# A nanobody interface on a DUF2218 domain-containing protein

The site examined on this DUF2218 domain-containing protein posed a problem of mixed chemistry. Its largely helical surface placed aromatic and aliphatic side chains among serines, histidines and charges of both signs. A binder to such a surface has to cover nonpolar groups without leaving their polar neighbours cut off from both water and bonding partners.

Target sequence: MRRSRVHHTGRPFARTQESPMPTSLGRATTDAAPRYAKQLASHFGRKIPSEATPDGGHRLTFQQTDVLLQPAADHLLIRVTAPDASALSSIREVVGSHLERFGQRNELSVTWDEPSDD

Starting nanobody (VHH) sequence: EVQLVESGGGVVQPGRSLRLSCAASGFLFLIFDMHWVRQAPGKGLEWIGNIDFDGITNYNPSLKSLVTISRDDSTNTLYLQMNSLRAEDTAIYYCARDPGAGEDSSDLKGMDYWGKGTLVTVSS

Predicted structure:
Amino acid sequence: MRRSRVHHTGRPFARTQESPMPTSLGRATTDAAPRYAKQLASHFGRKIPSEATPDGGHRLTFQQTDVLLQPAADHLLIRVTAPDASALSSIREVVGSHLERFGQRNELSVTWDEPSDD
Amino acid sequence: EVQLVESGGGVVQPGRSLRLSCAASGFLFLIFDMHWVRQAPGKGLEWIGNIDFDGITNYNPSLKSLVTISRDDSTNTLYLQMNSLRAEDTAIYYCARDPGAGEDSSDLKGMDYWGKGTLVTVSS
Repeated sequence: MRRSRVHHTGRPFARTQESPMPTSLGRATTDAAPRYAKQLASHFGRKIPSEATPDGGHRLTFQQTDVLLQPAADHLLIRVTAPDASALSSIREVVGSHLERFGQRNELSVTWDEPSDD
Repeated sequence: EVQLVESGGGVVQPGRSLRLSCAASGFLFLIFDMHWVRQAPGKGLEWIGNIDFDGITNYNPSLKSLVTISRDDSTNTLYLQMNSLRAEDTAIYYCARDPGAGEDSSDLKGMDYWGKGTLVTVSS
């Protein structure tokens, strides 16, 4: 039995939502990336889940927002993946400002790429 | 939406104590630094103090003996306890959030959201 183009009125369908998970990449030039990554993880890990990754990095879970700290030889890469743009912006500011404070003597600064979805 | 709503203001006699509250919503309160700032009639903004992520407080040296800042992350609430109130403590009191562990915030840099304030009047 086939209905024409009449839709069910007043009943929401259960839907599979492909929510965009906006992602932002930050980079801080430093030859001390493992130390700064550990310092961030130790600081936030007092209140939020923190786990080491096999590459010498750390993953921090701010409720629904993930922060991956990935050290490289000449920079620390910071990957923030959040449920929406507001959460992304808030967590970038919190993590970035703390990293810049920790690296203040070395004039460490974080440069963020434009956020991307999907 | 980010909201900060101050309460607890009103008329109070000199020498008394008063506790102000700031109810936060729309963001993960526990990871932000929080500030109290006041503005007396005809004056500029005066930083009172802050409380950071770890509960460590910093105060304006001129007010340090008179105020205590605390936070309750389970209720998303910031508090300002004021003691031995004087007529010069009459002001609008604001709470503000700060996303980072920046330098000294006594010059009010870094605060990205502010409440609408609550008026405290110390009657002589």

Every structure and binding outcome here came from prediction, and none was measured. Residues were numbered sequentially along each chain, with no antibody numbering scheme. Each candidate carried one mutation in the binder and was compared with the working design, the best-ranked sequence up to that point.

## CDR1 and the base of CDR3

The first candidate carried Phe32His in CDR1, where the phenyl ring had rested against target Ser90 and Val94. With this mutation, the binder was predicted to hold the target about as before. His32 only grazed the same residues, which suggested that a smaller, more polar ring could stand in without adding anything. The starting sequence remained the working design.

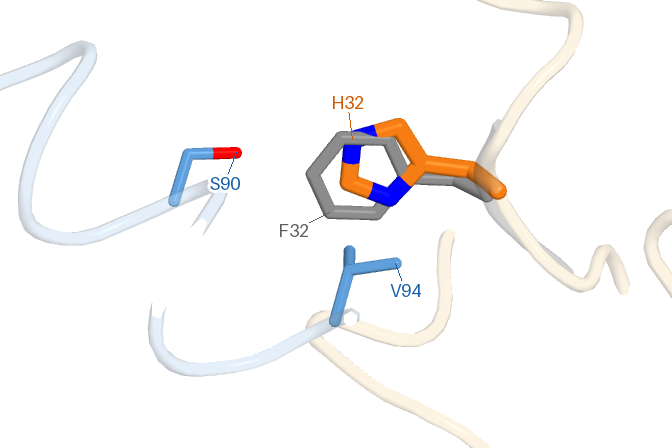
Phe32His beside target Ser90 and Val94, with the old side chain in gray, the new one in orange and target residues in blue. In every panel, a dashed line is a polar contact in that particular model; a bond that most other predictions lack is treated as absent in the text.

Leu28Arg replaced a CDR1 leucine that lay against target Phe62 and Gln63. With arginine in the sequence, predicted affinity was far lower, and the leucine was kept. The candidate could not be placed reliably on the target, so its contacts were unknown. A long, charged side chain plausibly made a poor substitute for compact nonpolar packing.

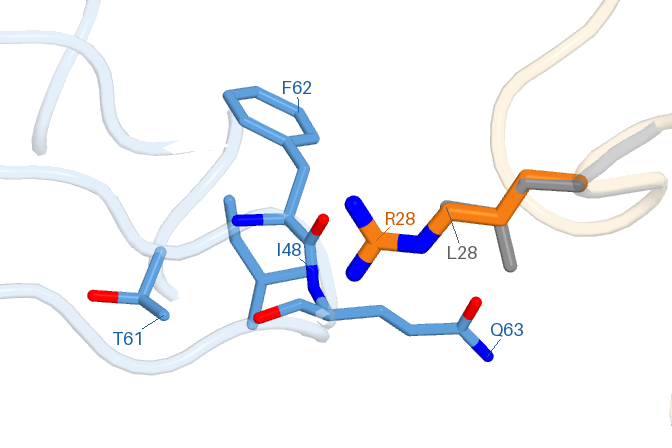
Leu28Arg laid onto the earlier design's pose, with target Ile48, Thr61, Phe62 and Gln63.

Phe32Arg exchanged the ring on target Ser90 and Val94 for a flexible, positively charged side chain. Its computed effect on binding was unfavorable, and it was set aside. No dependable binding geometry emerged. Since histidine had been tolerated, the cost probably came from the full charge or the missing ring more than from polarity alone.

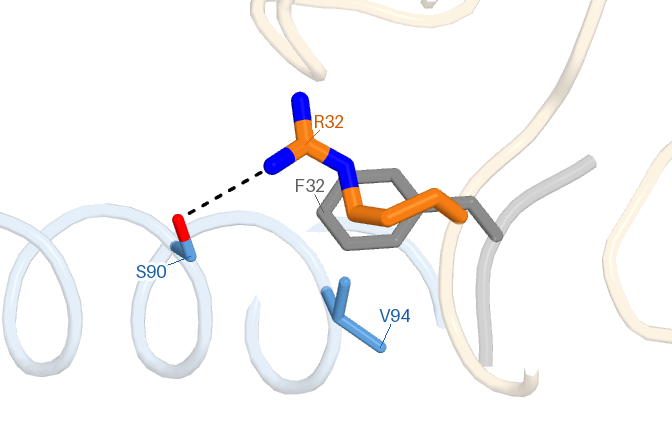
Phe32Arg with target Ser90 and Val94.

Pro99Asn altered a CDR3 proline that sat against target Glu93. The mutation was predicted to make the nanobody bind worse and was not retained. The modelled complex was too uncertain to assign new contacts. Proline restricts the backbone, so asparagine may have loosened a loop shape that suited the target helix.

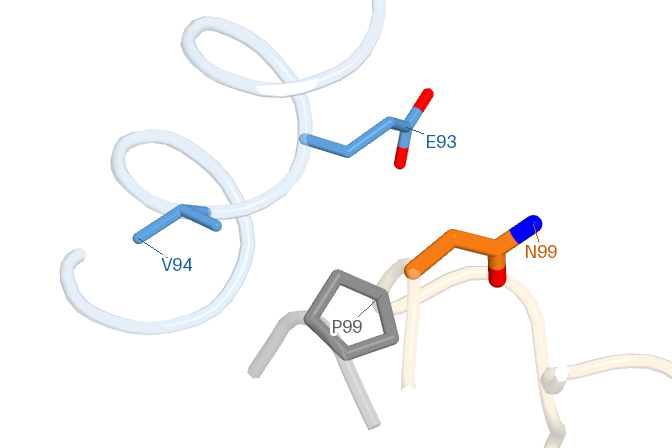
Pro99Asn with target Glu93 and Val94.

Arg97His shortened a residue at the base of CDR3 that had made only glancing contact with target Ser90. With this change, binding was expected to be poorer, so the arginine stayed. The candidate had no trustworthy placement, and the faint original contact did not explain the loss.

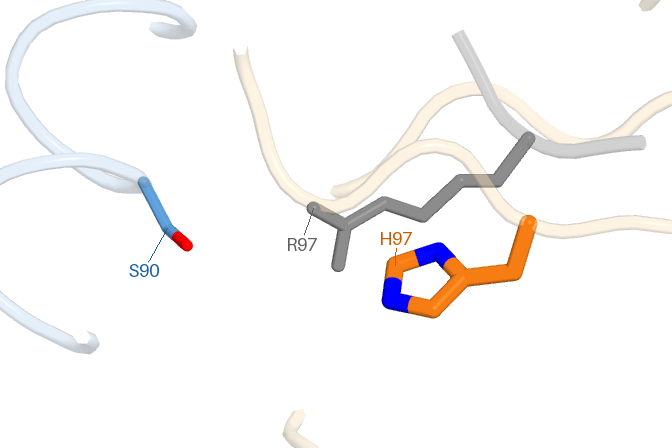
Arg97His with target Ser90.

Phe32Leu put a branched aliphatic group in place of the ring that met target Ser90 and Val94. The predicted effect was weaker binding, and phenylalanine was kept. Although the new contacts could not be established, comparison with histidine and arginine suggested that a flat aromatic ring mattered more here than hydrophobicity alone.

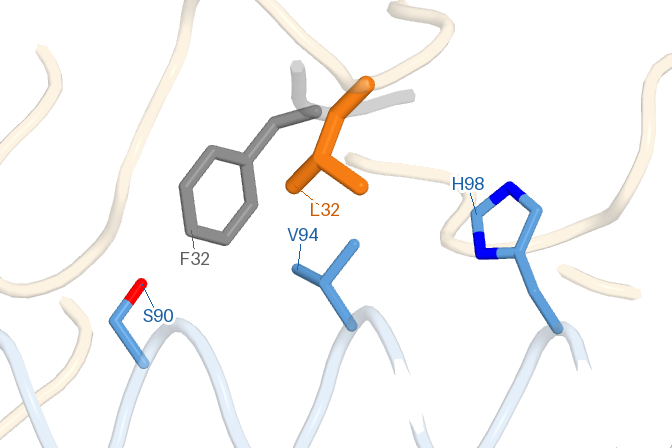
Phe32Leu with target Ser90, Val94 and His98.

## CDR3 along the target helix and CDR1 beside the strand

Ala101Gly removed a CDR3 methyl group that had leaned on target His98. In this form, the binder was predicted to grip the target more tightly. Gly101 only brushed target Ser97, His98 and Arg101, but binder Gly100 gained a backbone hydrogen bond to target Ser97. The smaller, more flexible residue probably let the main chain settle against the helix. Ala101Gly was carried into the working design.

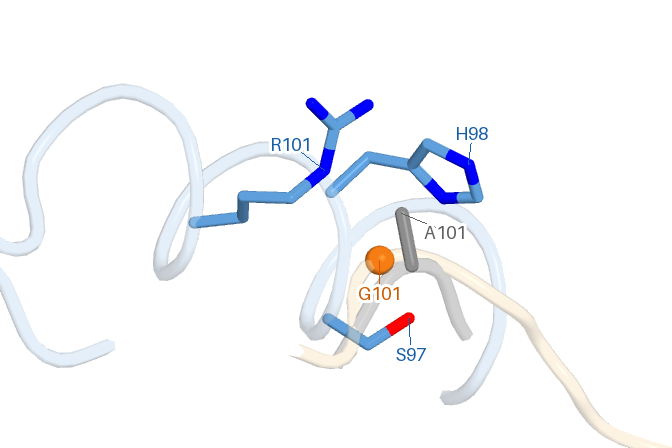
Ala101Gly with target Ser97, His98 and Arg101.

Pro99Ile replaced the proline, now in contact with target Glu93 and Val94, with a bulkier hydrophobic residue. Once isoleucine was present, computed affinity was much lower, and the candidate was dropped. Ile99 merely skimmed target Glu93, Val94, Ser97 and His98, and binder Arg97 lost a hydrogen bond it had made to target Ser90 in the working design. With both a polar and a nonpolar replacement disfavored, proline's ring geometry seemed the relevant feature.

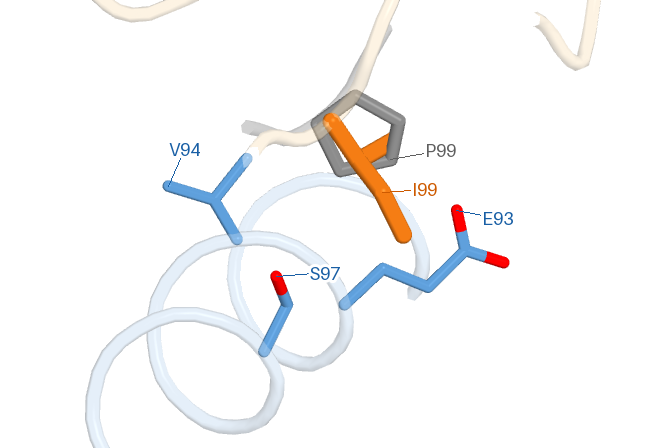
Pro99Ile with target Glu93, Val94 and Ser97.

Leu28Gly deleted the CDR1 side chain that met target Phe62 and Gln63. The prediction for binding was strongly unfavorable, and the working design was unchanged. No reliable arrangement of the complex was obtained. Glycine presumably gave up the leucine's packing and may also have made the loop more mobile.

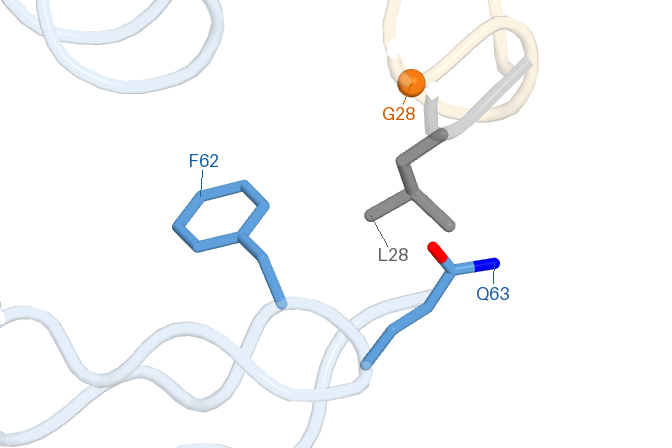
Leu28Gly with target Phe62 and Gln63.

Gly100Glu added an acidic side chain where the CDR3 backbone was hydrogen-bonded to target Ser97. It made the nanobody a worse binder in the prediction and was not kept. Glu100 lay against target Ser97 but brought its charge close to target Glu93. The bond from binder Arg97 to target Ser90 disappeared, as did the contact of binder Glu103 with target Gln104. Repulsion between the carboxylates was a likely cause, perhaps compounded by the loss of glycine's flexibility.

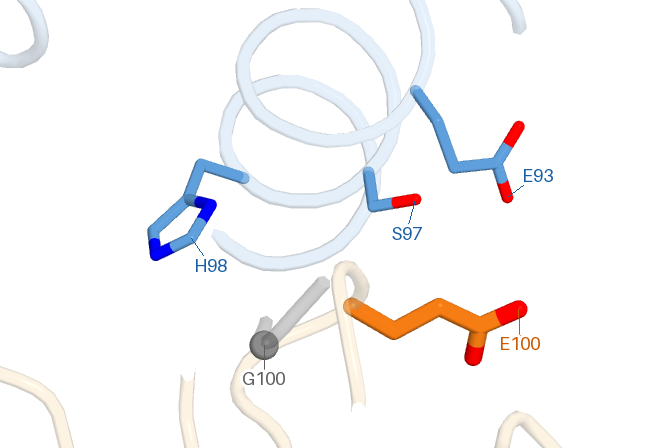
Gly100Glu with target Glu93, Ser97 and His98.

Leu28Tyr introduced a large aromatic residue at the contact with target Phe62 and Gln63. Binding was expected to be far poorer, so the leucine stayed. Tyr28 hydrogen-bonded to target Gln63 and lay against both it and Ile91, but the binder shifted. Binder Ile31 reached target Phe44 and His98, and binder Phe32 also met that histidine. In exchange, binder Arg97 lost its bond to target Ser90, and binder Pro99 left target Glu93 and Val94. Accommodating the ring apparently cost CDR3 more than CDR1 gained.

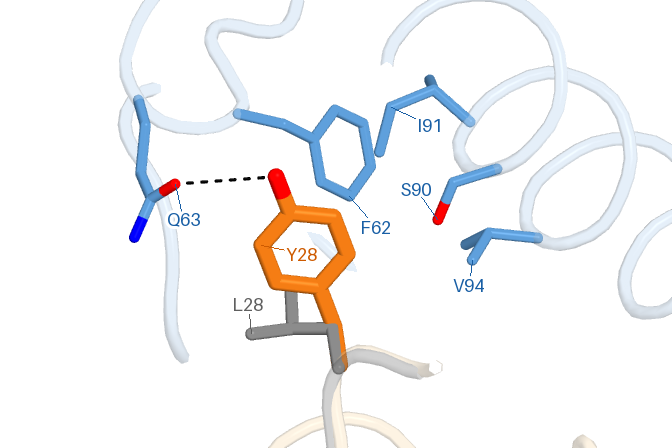
Leu28Tyr with target Phe62, Gln63, Ser90, Ile91 and Val94, the old binder laid onto the new pose.

## CDR2 and CDR1 around target Phe44 and Lys47

Phe53Ser removed a CDR2 ring that lay across target His43, Phe44 and Lys47, at a position also joined to that lysine by a backbone hydrogen bond. The modelled effect was weaker binding, and the mutation was not adopted. Ser53 kept only the backbone bond, and the binder moved. Its CDR1 gained contacts with target Phe44 and His98, but binder Leu28 left target Gln63, binder Ile31 left target Phe62, and binder Arg97 lost its bond to target Ser90. The ring had probably helped to anchor the binder's orientation.

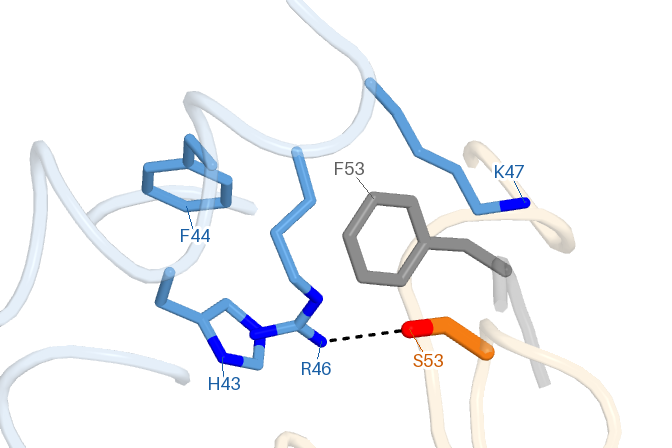
Phe53Ser with target His43, Phe44, Arg46 and Lys47.

Ile31Val trimmed one carbon from a CDR1 side chain seated against target Phe62 and Val94. With valine in place, the nanobody was predicted to bind more tightly. The binder repositioned, with Val31 touching target Phe44 and forming a backbone hydrogen bond to target His98. Binder Arg97 traded its bond to target Ser90 for a salt bridge with target Glu93, and binder Asp98 paired with target Arg101. Binder Pro99 moved from target Glu93 to Ser97, while binder Leu28 left target Gln63. The reduced bulk may have allowed a seating that aligned the CDR3 charges with their partners. Ile31Val joined Ala101Gly in the working design.

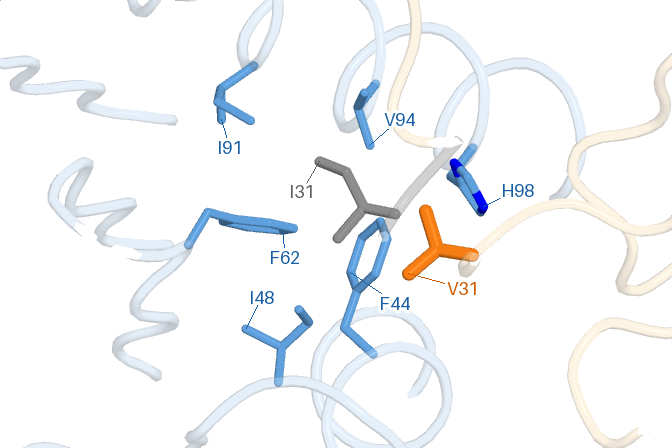
Ile31Val with target Phe44, Ile48, Phe62, Ile91, Val94 and His98.

Leu30Ser placed a small polar residue where a CDR1 leucine had rested on target Lys47. With serine in the sequence, predicted affinity was higher. Ser30 formed a hydrogen bond to target Gln63, and binder Asp52 in CDR2 gained a salt bridge with target Arg46. This polar part of the site seemed better served by a small hydrogen-bonding residue than by hydrophobic bulk. Leu30Ser was added to the working design.

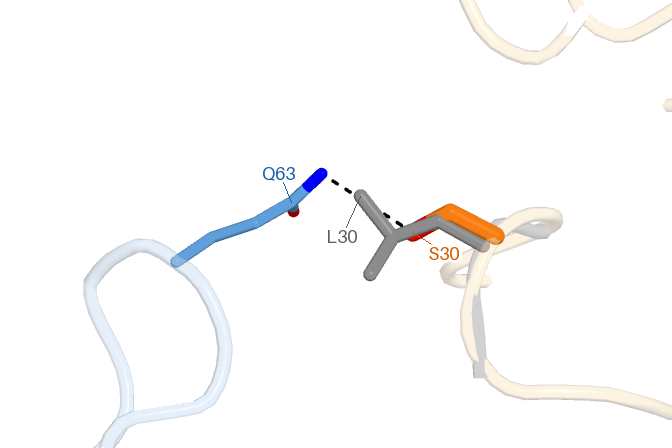
Leu30Ser with target Gln63, the old binder laid onto the new pose.

## The target's helical face from Ser90 to Arg101

Asp98Thr neutralized the CDR3 residue that formed a salt bridge with target Arg101. Its computed effect on binding was unfavorable, and the aspartate was retained. Thr98 had no persistent contact with the target, and binder Gly110 lost its backbone hydrogen bond to the same arginine. The carboxylate may therefore have both attracted the arginine and held it in position for another part of the loop.

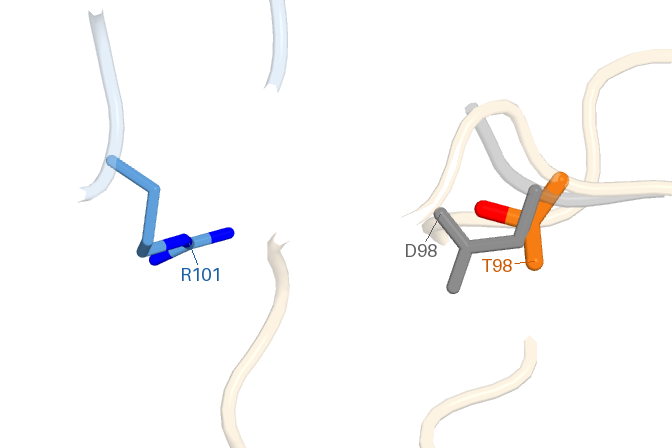
Asp98Thr with target Arg101.

Leu28Asp changed a residue that by this stage lay against target Ile91 and made a backbone hydrogen bond to target Ser90. The mutation was predicted to make the nanobody bind worse and was discarded. Asp28 preserved the backbone bond but lost the contact with the isoleucine. Taken with the arginine, glycine and tyrosine candidates, this pointed to a preference for a nonpolar side chain of medium size.

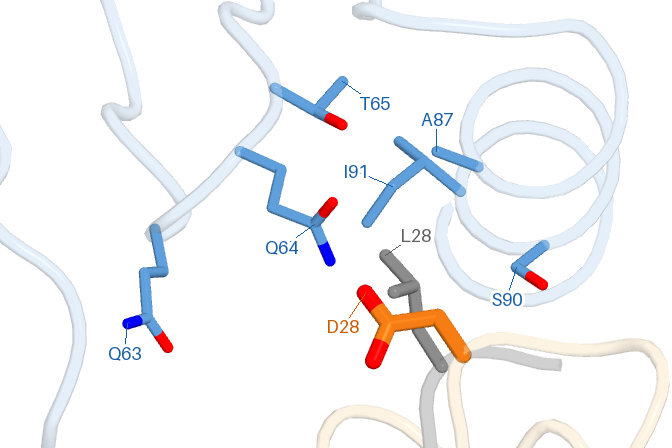
Leu28Asp with target Gln63, Gln64, Thr65, Ala87, Ser90 and Ile91.

Phe32Met substituted a flexible thioether for the ring on target Ser90 and Val94. With this change, binding was expected to be much poorer, and the working design stood. Met32 turned to target His98 as the binder shifted. Binder Leu28 gained contact with target Val94, and binder Ser30 and Val31 made backbone hydrogen bonds to target Lys47 and His98, respectively. However, binder Leu28 and Val31 both left target Ile91, and the leucine lost its bond to target Ser90. As with Phe32Leu, a nonpolar chain seemed unable to replace a rigid ring.

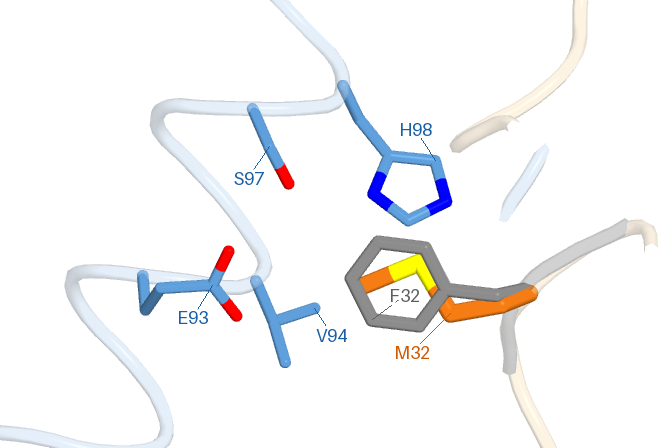
Phe32Met with target Glu93, Val94, Ser97 and His98, the old binder laid onto the new pose.

Pro99Asn was then made in the updated working design, where the proline rested on target Ser97 and shared a backbone hydrogen bond with target His98. The predicted effect was far weaker binding, and the proline was kept. The complex was again too uncertain for its contacts to be read. The result was consistent with proline shaping CDR3 in either seating of the binder.

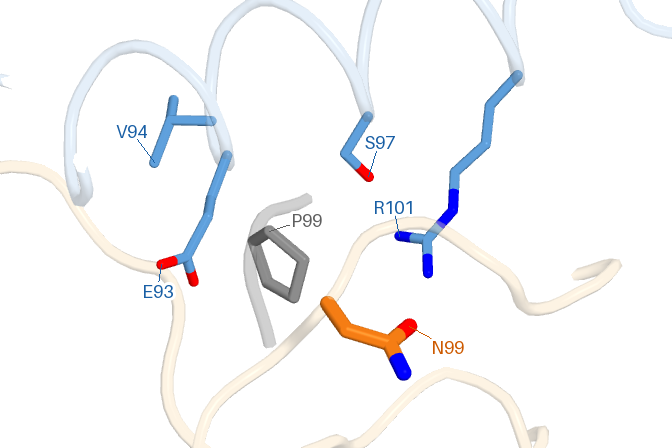
Pro99Asn laid onto the earlier design's pose, with target Glu93, Val94, Ser97 and Arg101.

## The interface as a whole

The best design of the series combined Leu30Ser, Ile31Val and Ala101Gly. It ranked far above the start in predicted binding, and its interface was modelled with confidence.

Final sequence: EVQLVESGGGVVQPGRSLRLSCAASGFLFSVFDMHWVRQAPGKGLEWIGNIDFDGITNYNPSLKSLVTISRDDSTNTLYLQMNSLRAEDTAIYYCARDPGGGEDSSDLKGMDYWGKGTLVTVSS

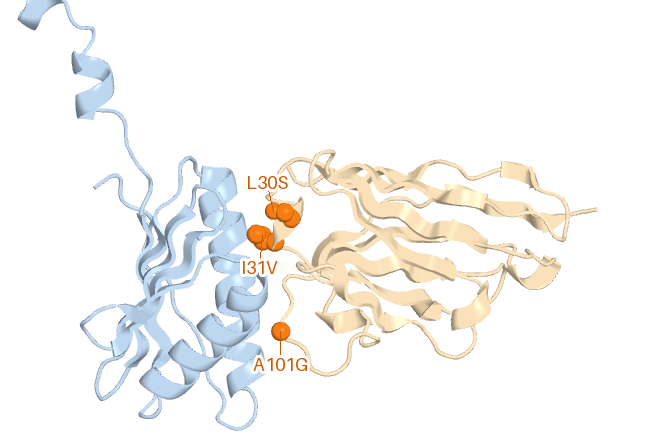
The whole final complex, with the target in pale blue, the binder in pale orange and the side chains changed by Leu30Ser, Ile31Val and Ala101Gly as orange spheres.

The predictions favored a closely fitted nonpolar CDR1 over target Phe62, Ile91 and Val94. This meant leucine at binder position 28, valine in preference to isoleucine at 31, and an aromatic ring at 32, where histidine matched phenylalanine in the starting design. Beside this patch, they favored a small polar residue at binder position 30, bonding to target Gln63.

In CDR2, they favored the ring of Phe53 against target His43, Phe44 and Lys47. Binder Asp52 and Asp54 paired with target Arg46, and framework Asp73 with target Lys47, although none of these aspartates was varied.

In CDR3, the predictions favored complementary charges and a close-lying backbone. Binder Arg97 faced target Glu93, and binder Asp98 faced target Arg101. Binder Pro99, Gly100 and Gly101 made backbone hydrogen bonds along target Ser97, His98 and Arg101.

The changes to avoid, on these predictions, were charge or a large change in size at binder position 28, loss of the ring at 32, 53 or 99, loss of the charge at 97 or 98, and an acid at 100 near target Glu93. New contacts alone were a poor guide, since several candidates gained them while giving up others and ranked lower. Each retained mutation made a side chain smaller and was accompanied by new polar bonds elsewhere in the modelled interface.